The target was a MoaD/ThiS family protein from Planctomycetia: MINITVEFFGIPRQRTGEAEASVSLGNDQGTLAGLLHQLSRDFIDFGDTCVVDGQLDPLYIANRDGEEFLTDPASTLKDGDRILILSSDAGG

The starting binder was a nanobody (VHH), numbered here sequentially along its chain: EVQLVESGGGQVETGGSLRLSCQASGSVSSIIFMAWFRQRPGKEREFVATIFIGDGRTTYGSSVKGRFTISRDNAKSTVYLQMNSLKPEDTAVYYCYAQLEYGQSWGQGTQVTVSS

Predicted structure:
Amino acid sequence: MINITVEFFGIPRQRTGEAEASVSLGNDQGTLAGLLHQLSRDFIDFGDTCVVDGQLDPLYIANRDGEEFLTDPASTLKDGDRILILSSDAGG
Amino acid sequence: EVQLVESGGGQVETGGSLRLSCQASGSVSSIIFMAWFRQRPGKEREFVATIFIGDGRTTYGSSVKGRFTISRDNAKSTVYLQMNSLKPEDTAVYYCYAQLEYGQSWGQGTQVTVSS
Repeated sequence: MINITVEFFGIPRQRTGEAEASVSLGNDQGTLAGLLHQLSRDFIDFGDTCVVDGQLDPLYIANRDGEEFLTDPASTLKDGDRILILSSDAGG
Repeated sequence: EVQLVESGGGQVETGGSLRLSCQASGSVSSIIFMAWFRQRPGKEREFVATIFIGDGRTTYGSSVKGRFTISRDNAKSTVYLQMNSLKPEDTAVYYCYAQLEYGQSWGQGTQVTVSS
């Protein structure tokens, strides 16, 4: 099991109603896709509006701990990661 | 929108120190984290350090950990990068970065040159 802290901002935050959530994943589900699957089960409105085909809608992006943006659904997560779900800025 | 103004760059000898500053203005209450990135000659822009506005937690790139310290002054919306034990490999343009709830902002960069 790995434990992930997720922080929600912008529209994702409105859709979950939470600023932060803790998620436990099985080791074989320790990817961005696995995290998004679990978040979609935990937060139905978030899953229905922010997640498409196992990936974040292009309007949003995941960031690991302020260091790295994650776009590949296969990106590996590790125990203790903090993942930010942000609005994407295509204007930048 | 947020504007970022860097200062403190310059030329220094190996083993020396510099302190970079980045002052944020505008819609600063929307900033989630501020960071420093750098672009070394012939290299891609790389992560240096981040500080989160909400809880003050920090992270560092492996090549600078133990030598560089990121900090902030909440009253002035200013972030600092203290760079100690500088090496020629630290020569780069250093960019201030702000991640907002909606969007991002970059400074124009400040040159740091470390001579042998």

All structures and outcomes below are computed predictions, and none was checked by measurement.

Round 1 changed Q to D at position 99, in the binder's CDR3, and the variant's predicted binding fell far short of the starting design's. Q99 had rested against the target's L86. Aspartate is shorter and charged, so it probably made a poor neighbor for that leucine, although the variant could not be placed reliably on the target. The starting design remained the incumbent, meaning the best design so far.

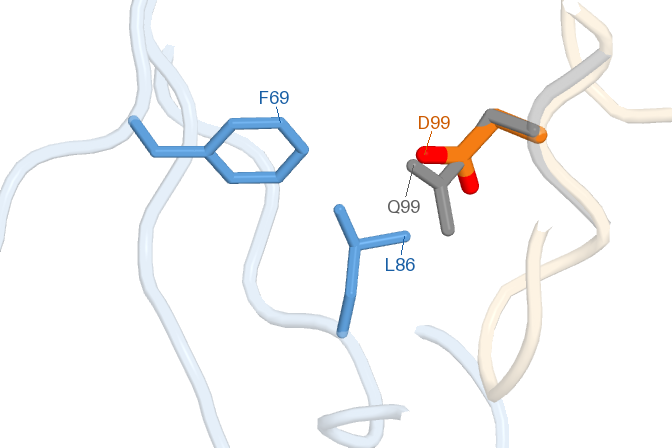
Q to D at position 99, overlaid on the earlier pose, with the old side chain in gray, the new one in orange and target residues F69 and L86 in blue. In every panel, a dashed line is a polar contact in that particular model; the text follows the consensus of the predictions, so the two can differ.

Round 2 changed F to T at position 33, in CDR1. Of the two designs, the incumbent was by far the better predicted binder. Its F33 ring lay against the target's G66 and L84, whereas the variant had no dependable binding pose. Glycine leaves the backbone exposed for a flat ring to cover, and threonine was probably too small and polar for that job.

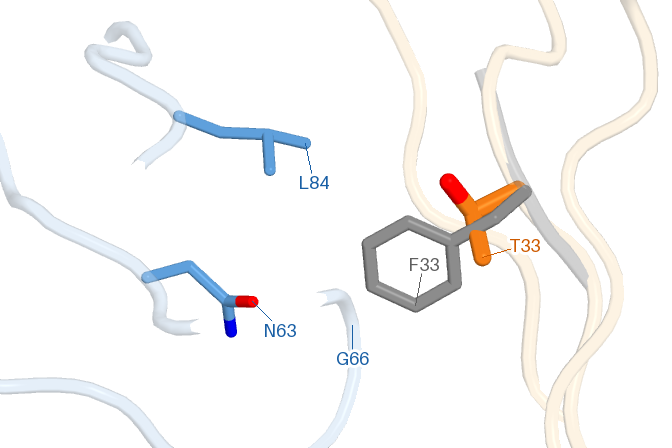
F to T at position 33, overlaid on the earlier pose, with target residues N63, G66 and L84.

In round 3, swapping I to N at position 32, also in CDR1, severely impaired predicted binding. I32 had made a hydrophobic contact with the target's F9. No convincing complex emerged with asparagine, plausibly because an amide gives up favorable interactions with water when pressed against a nonpolar ring.

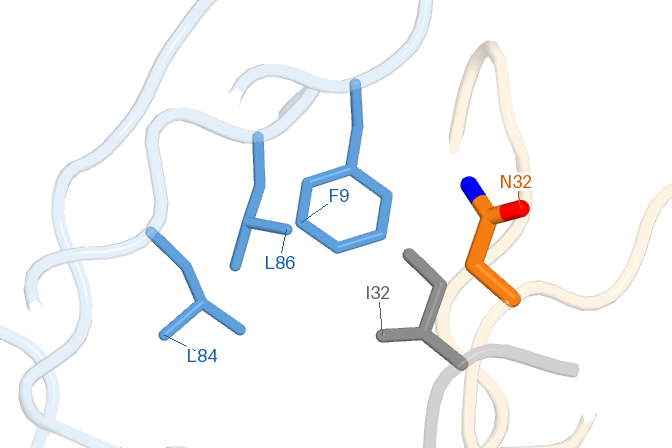
I to N at position 32, with target residues F9, L84 and L86.

Round 4 changed F to L at position 33, and predicted affinity dropped sharply relative to the incumbent. Leucine kept the position hydrophobic, yet the binder's placement became uncertain. This suggested that covering the target's G66 and L84 depended on the size and flat shape of phenylalanine as well as its greasiness.

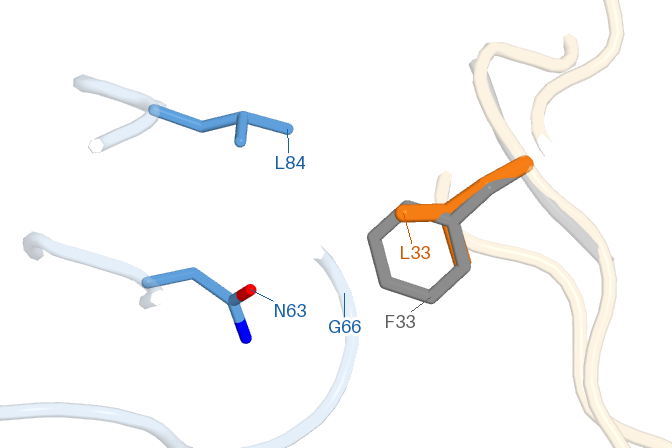
F to L at position 33, overlaid on the earlier pose, with target residues N63, G66 and L84.

Round 5 changed T to P at position 50, in CDR2, and the variant was predicted to underperform the incumbent. T50 had sat against the target's G66 and hydrogen-bonded to its backbone. Proline has no hydrogen-bond donor and constrains the binder's own backbone. Either could have mattered, but the modelled pose was too uncertain to tell.

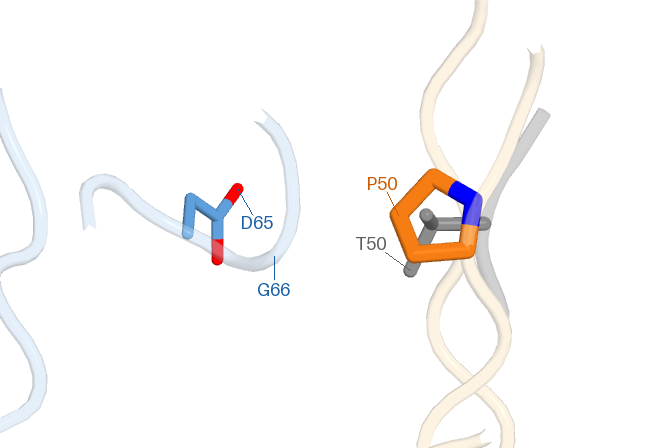
T to P at position 50, with target residues D65 and G66.

Round 6 changed T to R at position 59, in CDR2. Between incumbent and variant, the better predicted binder was the variant. Threonine had touched the target's E67 and hydrogen-bonded to it, while arginine lay against both D65 and E67 and formed salt bridges with them. A long, positive side chain apparently suited this acidic patch because it could span the neighboring carboxylates. The R59 design became the incumbent.

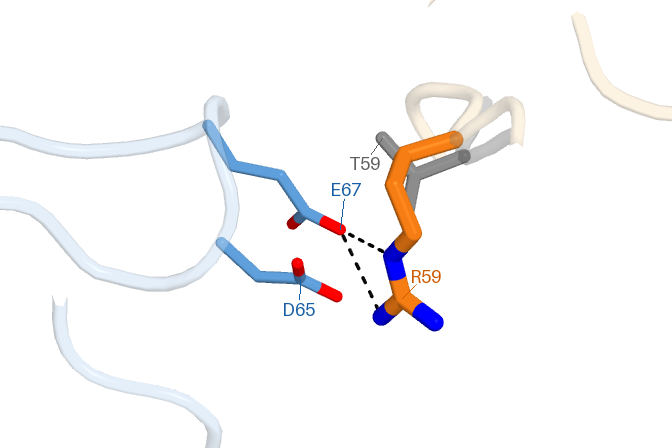
T to R at position 59, with target residues D65 and E67.

In round 7, changing T to I at position 50 of the new incumbent greatly weakened predicted binding. T50 had still been nestled against the target's G66, and the variant gave no trustworthy pose. Isoleucine is branched like threonine but larger and without a hydroxyl, so it may have crowded this close approach to the target's backbone.

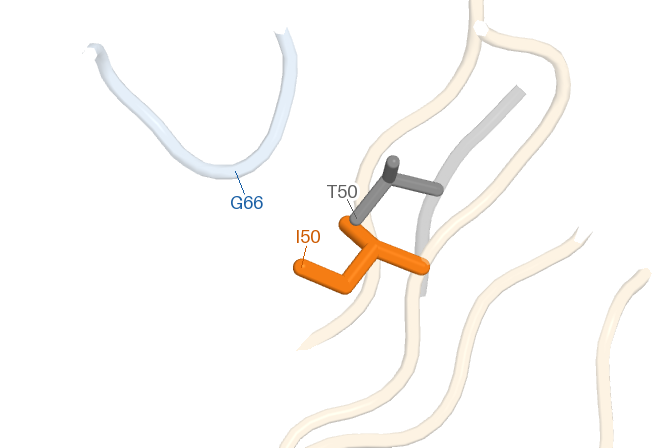
T to I at position 50, with target residue G66.

Round 8 changed R to Y at position 59, and computed affinity fell far below the incumbent's. Tyrosine is large and can hydrogen-bond, but it cannot replace arginine's salt bridges to the target's D65 and E67. The variant could not be positioned with confidence, and bulk alone seemed a poor substitute for charge.

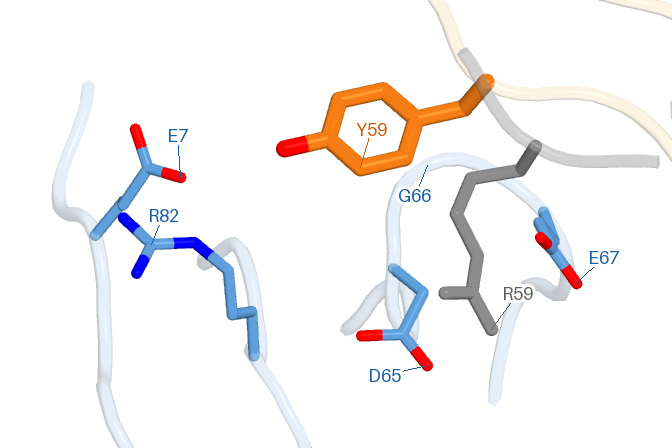
R to Y at position 59, with target residues including D65, G66 and E67.

Round 9 changed R to A at position 59, and the variant trailed the incumbent badly in predicted binding. Alanine removed both the reach and the charge that had engaged the target's D65 and E67, leaving no reliable pose. Since a small neutral residue also fared poorly, crowding was unlikely to be the whole explanation for tyrosine.

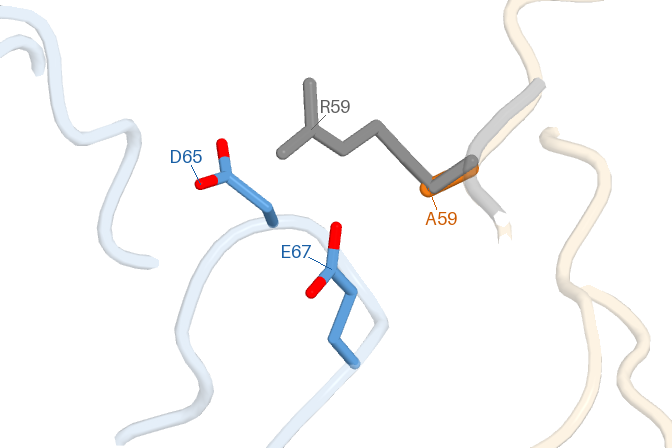
R to A at position 59, with target residues D65 and E67.

Round 10 repeated F to L at position 33, now with R59 present. The incumbent was much the better predicted binder of the pair. Its F33 touched the target's N63 as well as G66 and L84, while the leucine variant again lacked a credible pose. The salt bridges gained in CDR2 apparently could not make up for losing the ring.

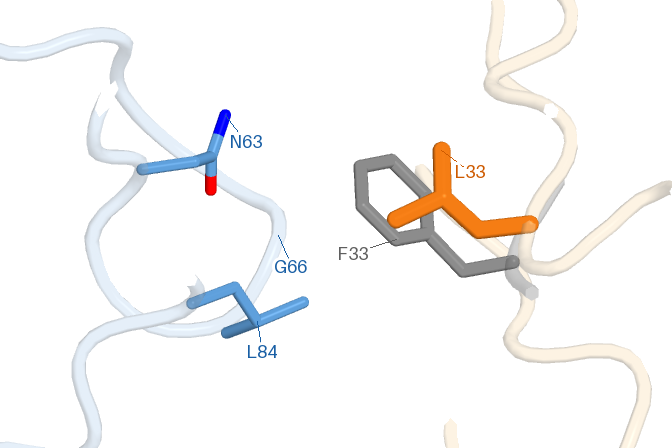
F to L at position 33, with target residues N63, G66 and L84.

In round 11, swapping F to R at position 52, in CDR2, impaired predicted binding. F52 had covered the target's D65, G66 and L84. Arginine traded that packing for a salt bridge to the target's E7, while the binder's R57 lost its own bridge to E7. The new charge therefore seemed only to take over an existing partner, at the cost of a useful ring.

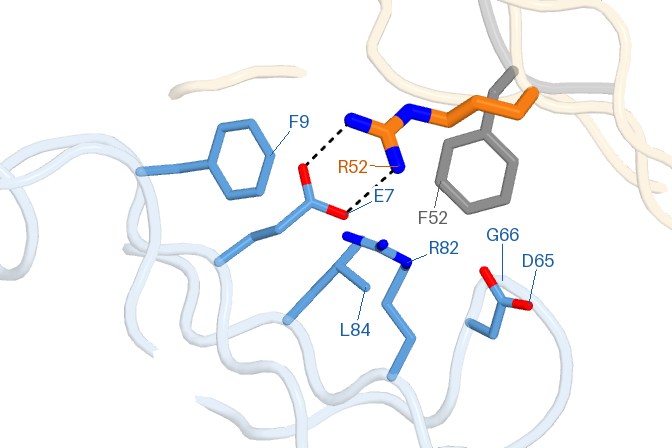
F to R at position 52, with target residues including E7, D65, G66 and L84.

Round 12 changed F to S at position 33, and expected affinity decreased steeply against the incumbent. Serine offered little surface to replace the ring on the target's N63, G66 and L84, and no well-defined complex was found. As with threonine and leucine, lost coverage was the likely cause.

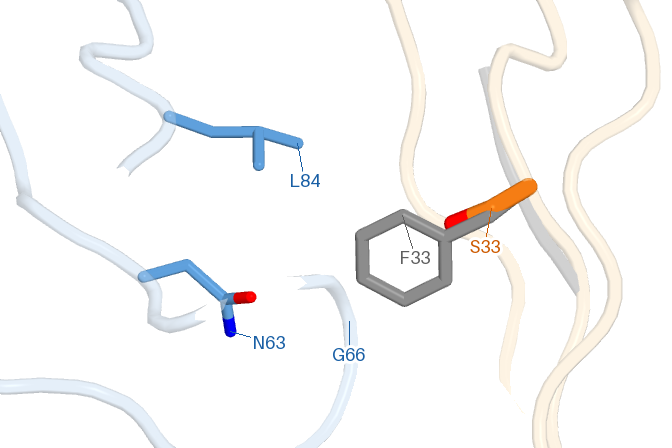
F to S at position 33, overlaid on the earlier pose, with target residues N63, G66 and L84.

Round 13 changed Y to D at position 102, in CDR3, and predicted binding roughly matched the incumbent's. Tyrosine had leaned on the target's G10 and S87, whereas aspartate only grazed S87. Meanwhile, the binder's E101 gained a backbone hydrogen bond with S87. That bond may have offset the loss, or the ring may have contributed little. The incumbent kept Y102.

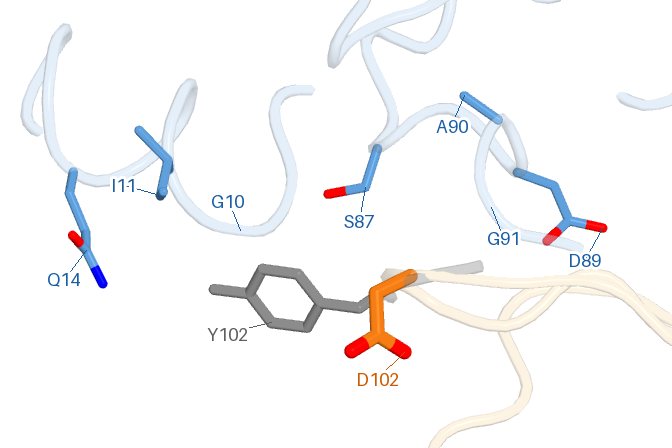
Y to D at position 102, with target residues including G10, I11 and S87.

Round 14 changed F to N at position 52. Of the two, the incumbent was predicted to bind far better. Asparagine could in principle hydrogen-bond near the target's D65, but the variant found no convincing placement. Its small amide probably could not replace a ring spread across the target's D65, G66 and L84.

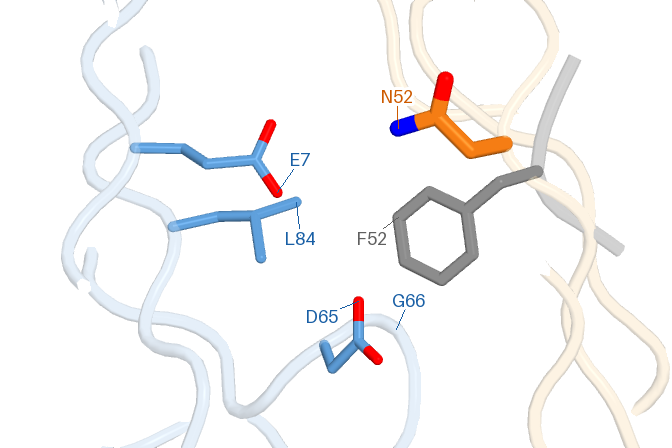
F to N at position 52, with target residues E7, D65, G66 and L84.

In round 15, swapping Y to F at position 102 left predicted binding essentially unaltered. Phenylalanine lay against the target's G10 and S87 just as tyrosine had, suggesting that the hydroxyl added little in this design. Y102 again stayed.

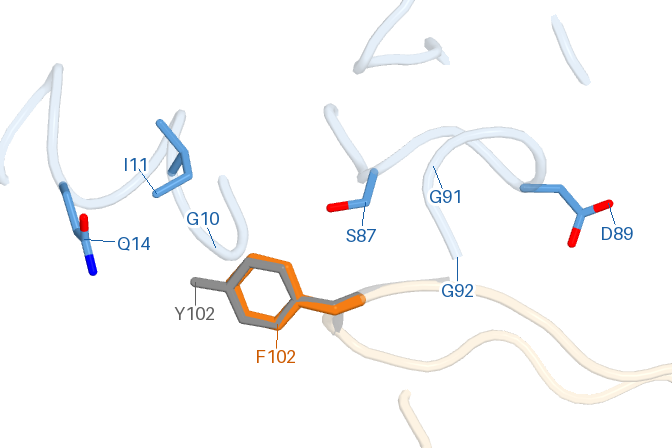
Y to F at position 102, with target residues including G10, Q14 and S87.

Round 16 changed Y to F at position 97, in CDR3, and predicted affinity increased over the incumbent's. Both rings rested on the target's F69, and the new contacts appeared elsewhere. The binder's Q99 hydrogen-bonded to the backbone of target S87, its E101 gained a backbone hydrogen bond with that same serine, and its Q104 settled against target S88. Removing the hydroxyl may have suited the nonpolar F69 and let CDR3 sit more snugly, though the contact at 97 alone did not explain the gain. F97 was carried forward alongside R59.

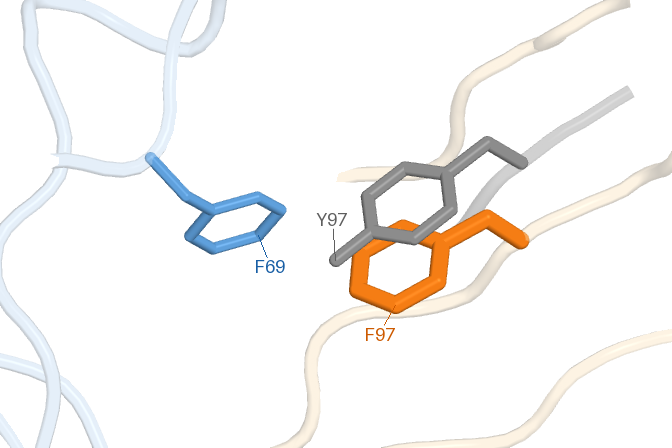
Y to F at position 97, with target residue F69.

Round 17 changed F to P at position 52, and the variant greatly underperformed the new incumbent in predicted binding. Proline removed the ring that had covered the target's D65, G66 and L84, and the resulting pose was unreliable. It may also have distorted CDR2, but loss of the ring was the feature shared with arginine and asparagine.

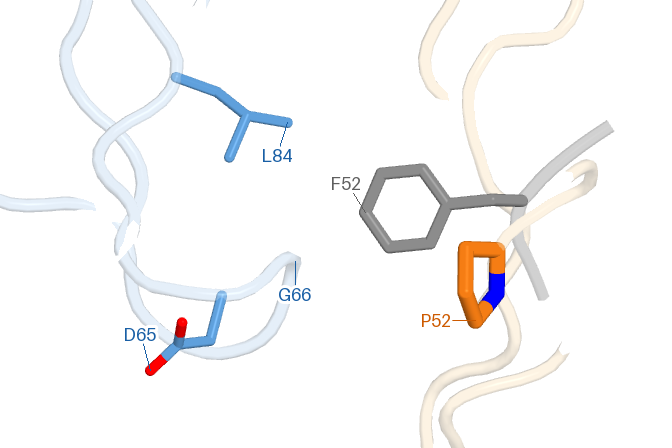
F to P at position 52, with target residues D65, G66 and L84.

Round 18 changed R to D at position 59, and the better predicted binder was the incumbent, by a wide margin. The salt bridges to the target's D65 and E67 vanished, and aspartate put a negative charge right against E67. The binder's F33 picked up target N63, but its E101 lost both packing and a hydrogen bond with target G10, and its Q104 left target S88. Replacing attraction with repulsion probably unsettled the interface as far away as CDR3.

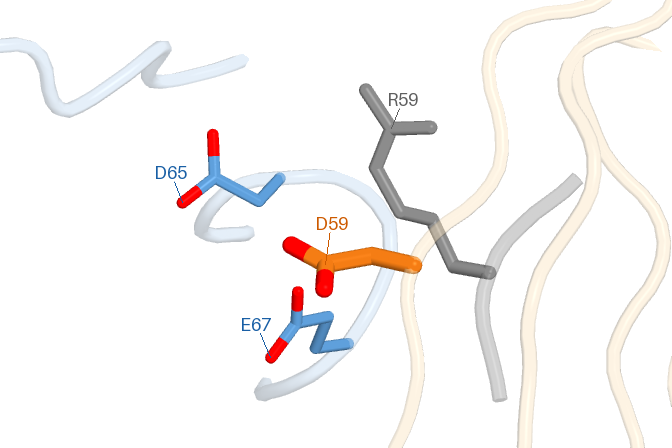
R to D at position 59, with target residues D65 and E67.

In round 19, swapping F to I at position 33 strongly impaired predicted binding. Where phenylalanine had covered the target's G66 and L84, isoleucine only brushed L84. The binder also lost the hydrogen bond from T50 to the backbone of target G66, and the salt bridges from R57 to target D65 and from R59 to target E67. The ring thus appeared to help seat CDR2 as well as making its own contacts.

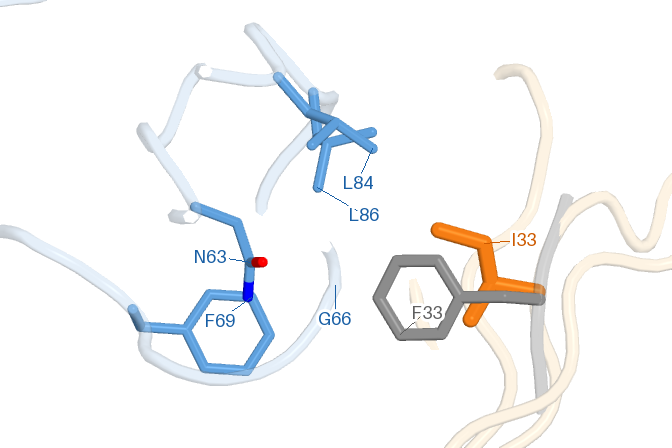
F to I at position 33, with target residues including N63, G66 and L84.

The best design overall came from round 16 and combined T to R at position 59 with Y to F at position 97. It was predicted to bind far better than the starting nanobody, with moderate confidence in the modelled interface.

Its sequence was: EVQLVESGGGQVETGGSLRLSCQASGSVSSIIFMAWFRQRPGKEREFVATIFIGDGRTRYGSSVKGRFTISRDNAKSTVYLQMNSLKPEDTAVYYCFAQLEYGQSWGQGTQVTVSS

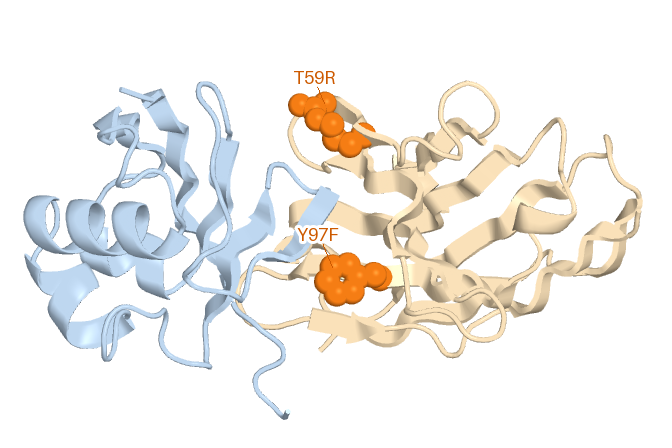
The whole final complex, with the target in pale blue, the binder in pale orange and the changed side chains R59 and F97 as orange spheres.

For this target, the predictions favored aromatic rings over the patch formed by its G66 and L84, supplied by the binder's F33 and F52. Every replacement tried at either position did worse, even leucine and isoleucine at 33. Nearby, they favored hydrophobic I32 against target F9 and a small, hydrogen-bonding T50 against the backbone at target G66. The target's acidic residues were best met with long, positive side chains: binder R59 bridged D65 and E67, and binder R57 bridged E7 and D65, although position 57 was never varied.

In CDR3, the predictions favored phenylalanine over tyrosine at 97, against target F69, and glutamine over aspartate at 99, against target L86. The binder's E101 and Q104, also never varied, extended the interface to target G10 and S87 through D89. Position 102 tolerated both changes tried, though these preceded the final design, in which Y102 touched target G10 and I11 and hydrogen-bonded to Q14. The changes to avoid, by these predictions, were removing the rings at 33 or 52, putting a polar residue at 32, placing proline or extra bulk at 50, adding a negative charge at 99, and neutralizing or reversing the charge at 59.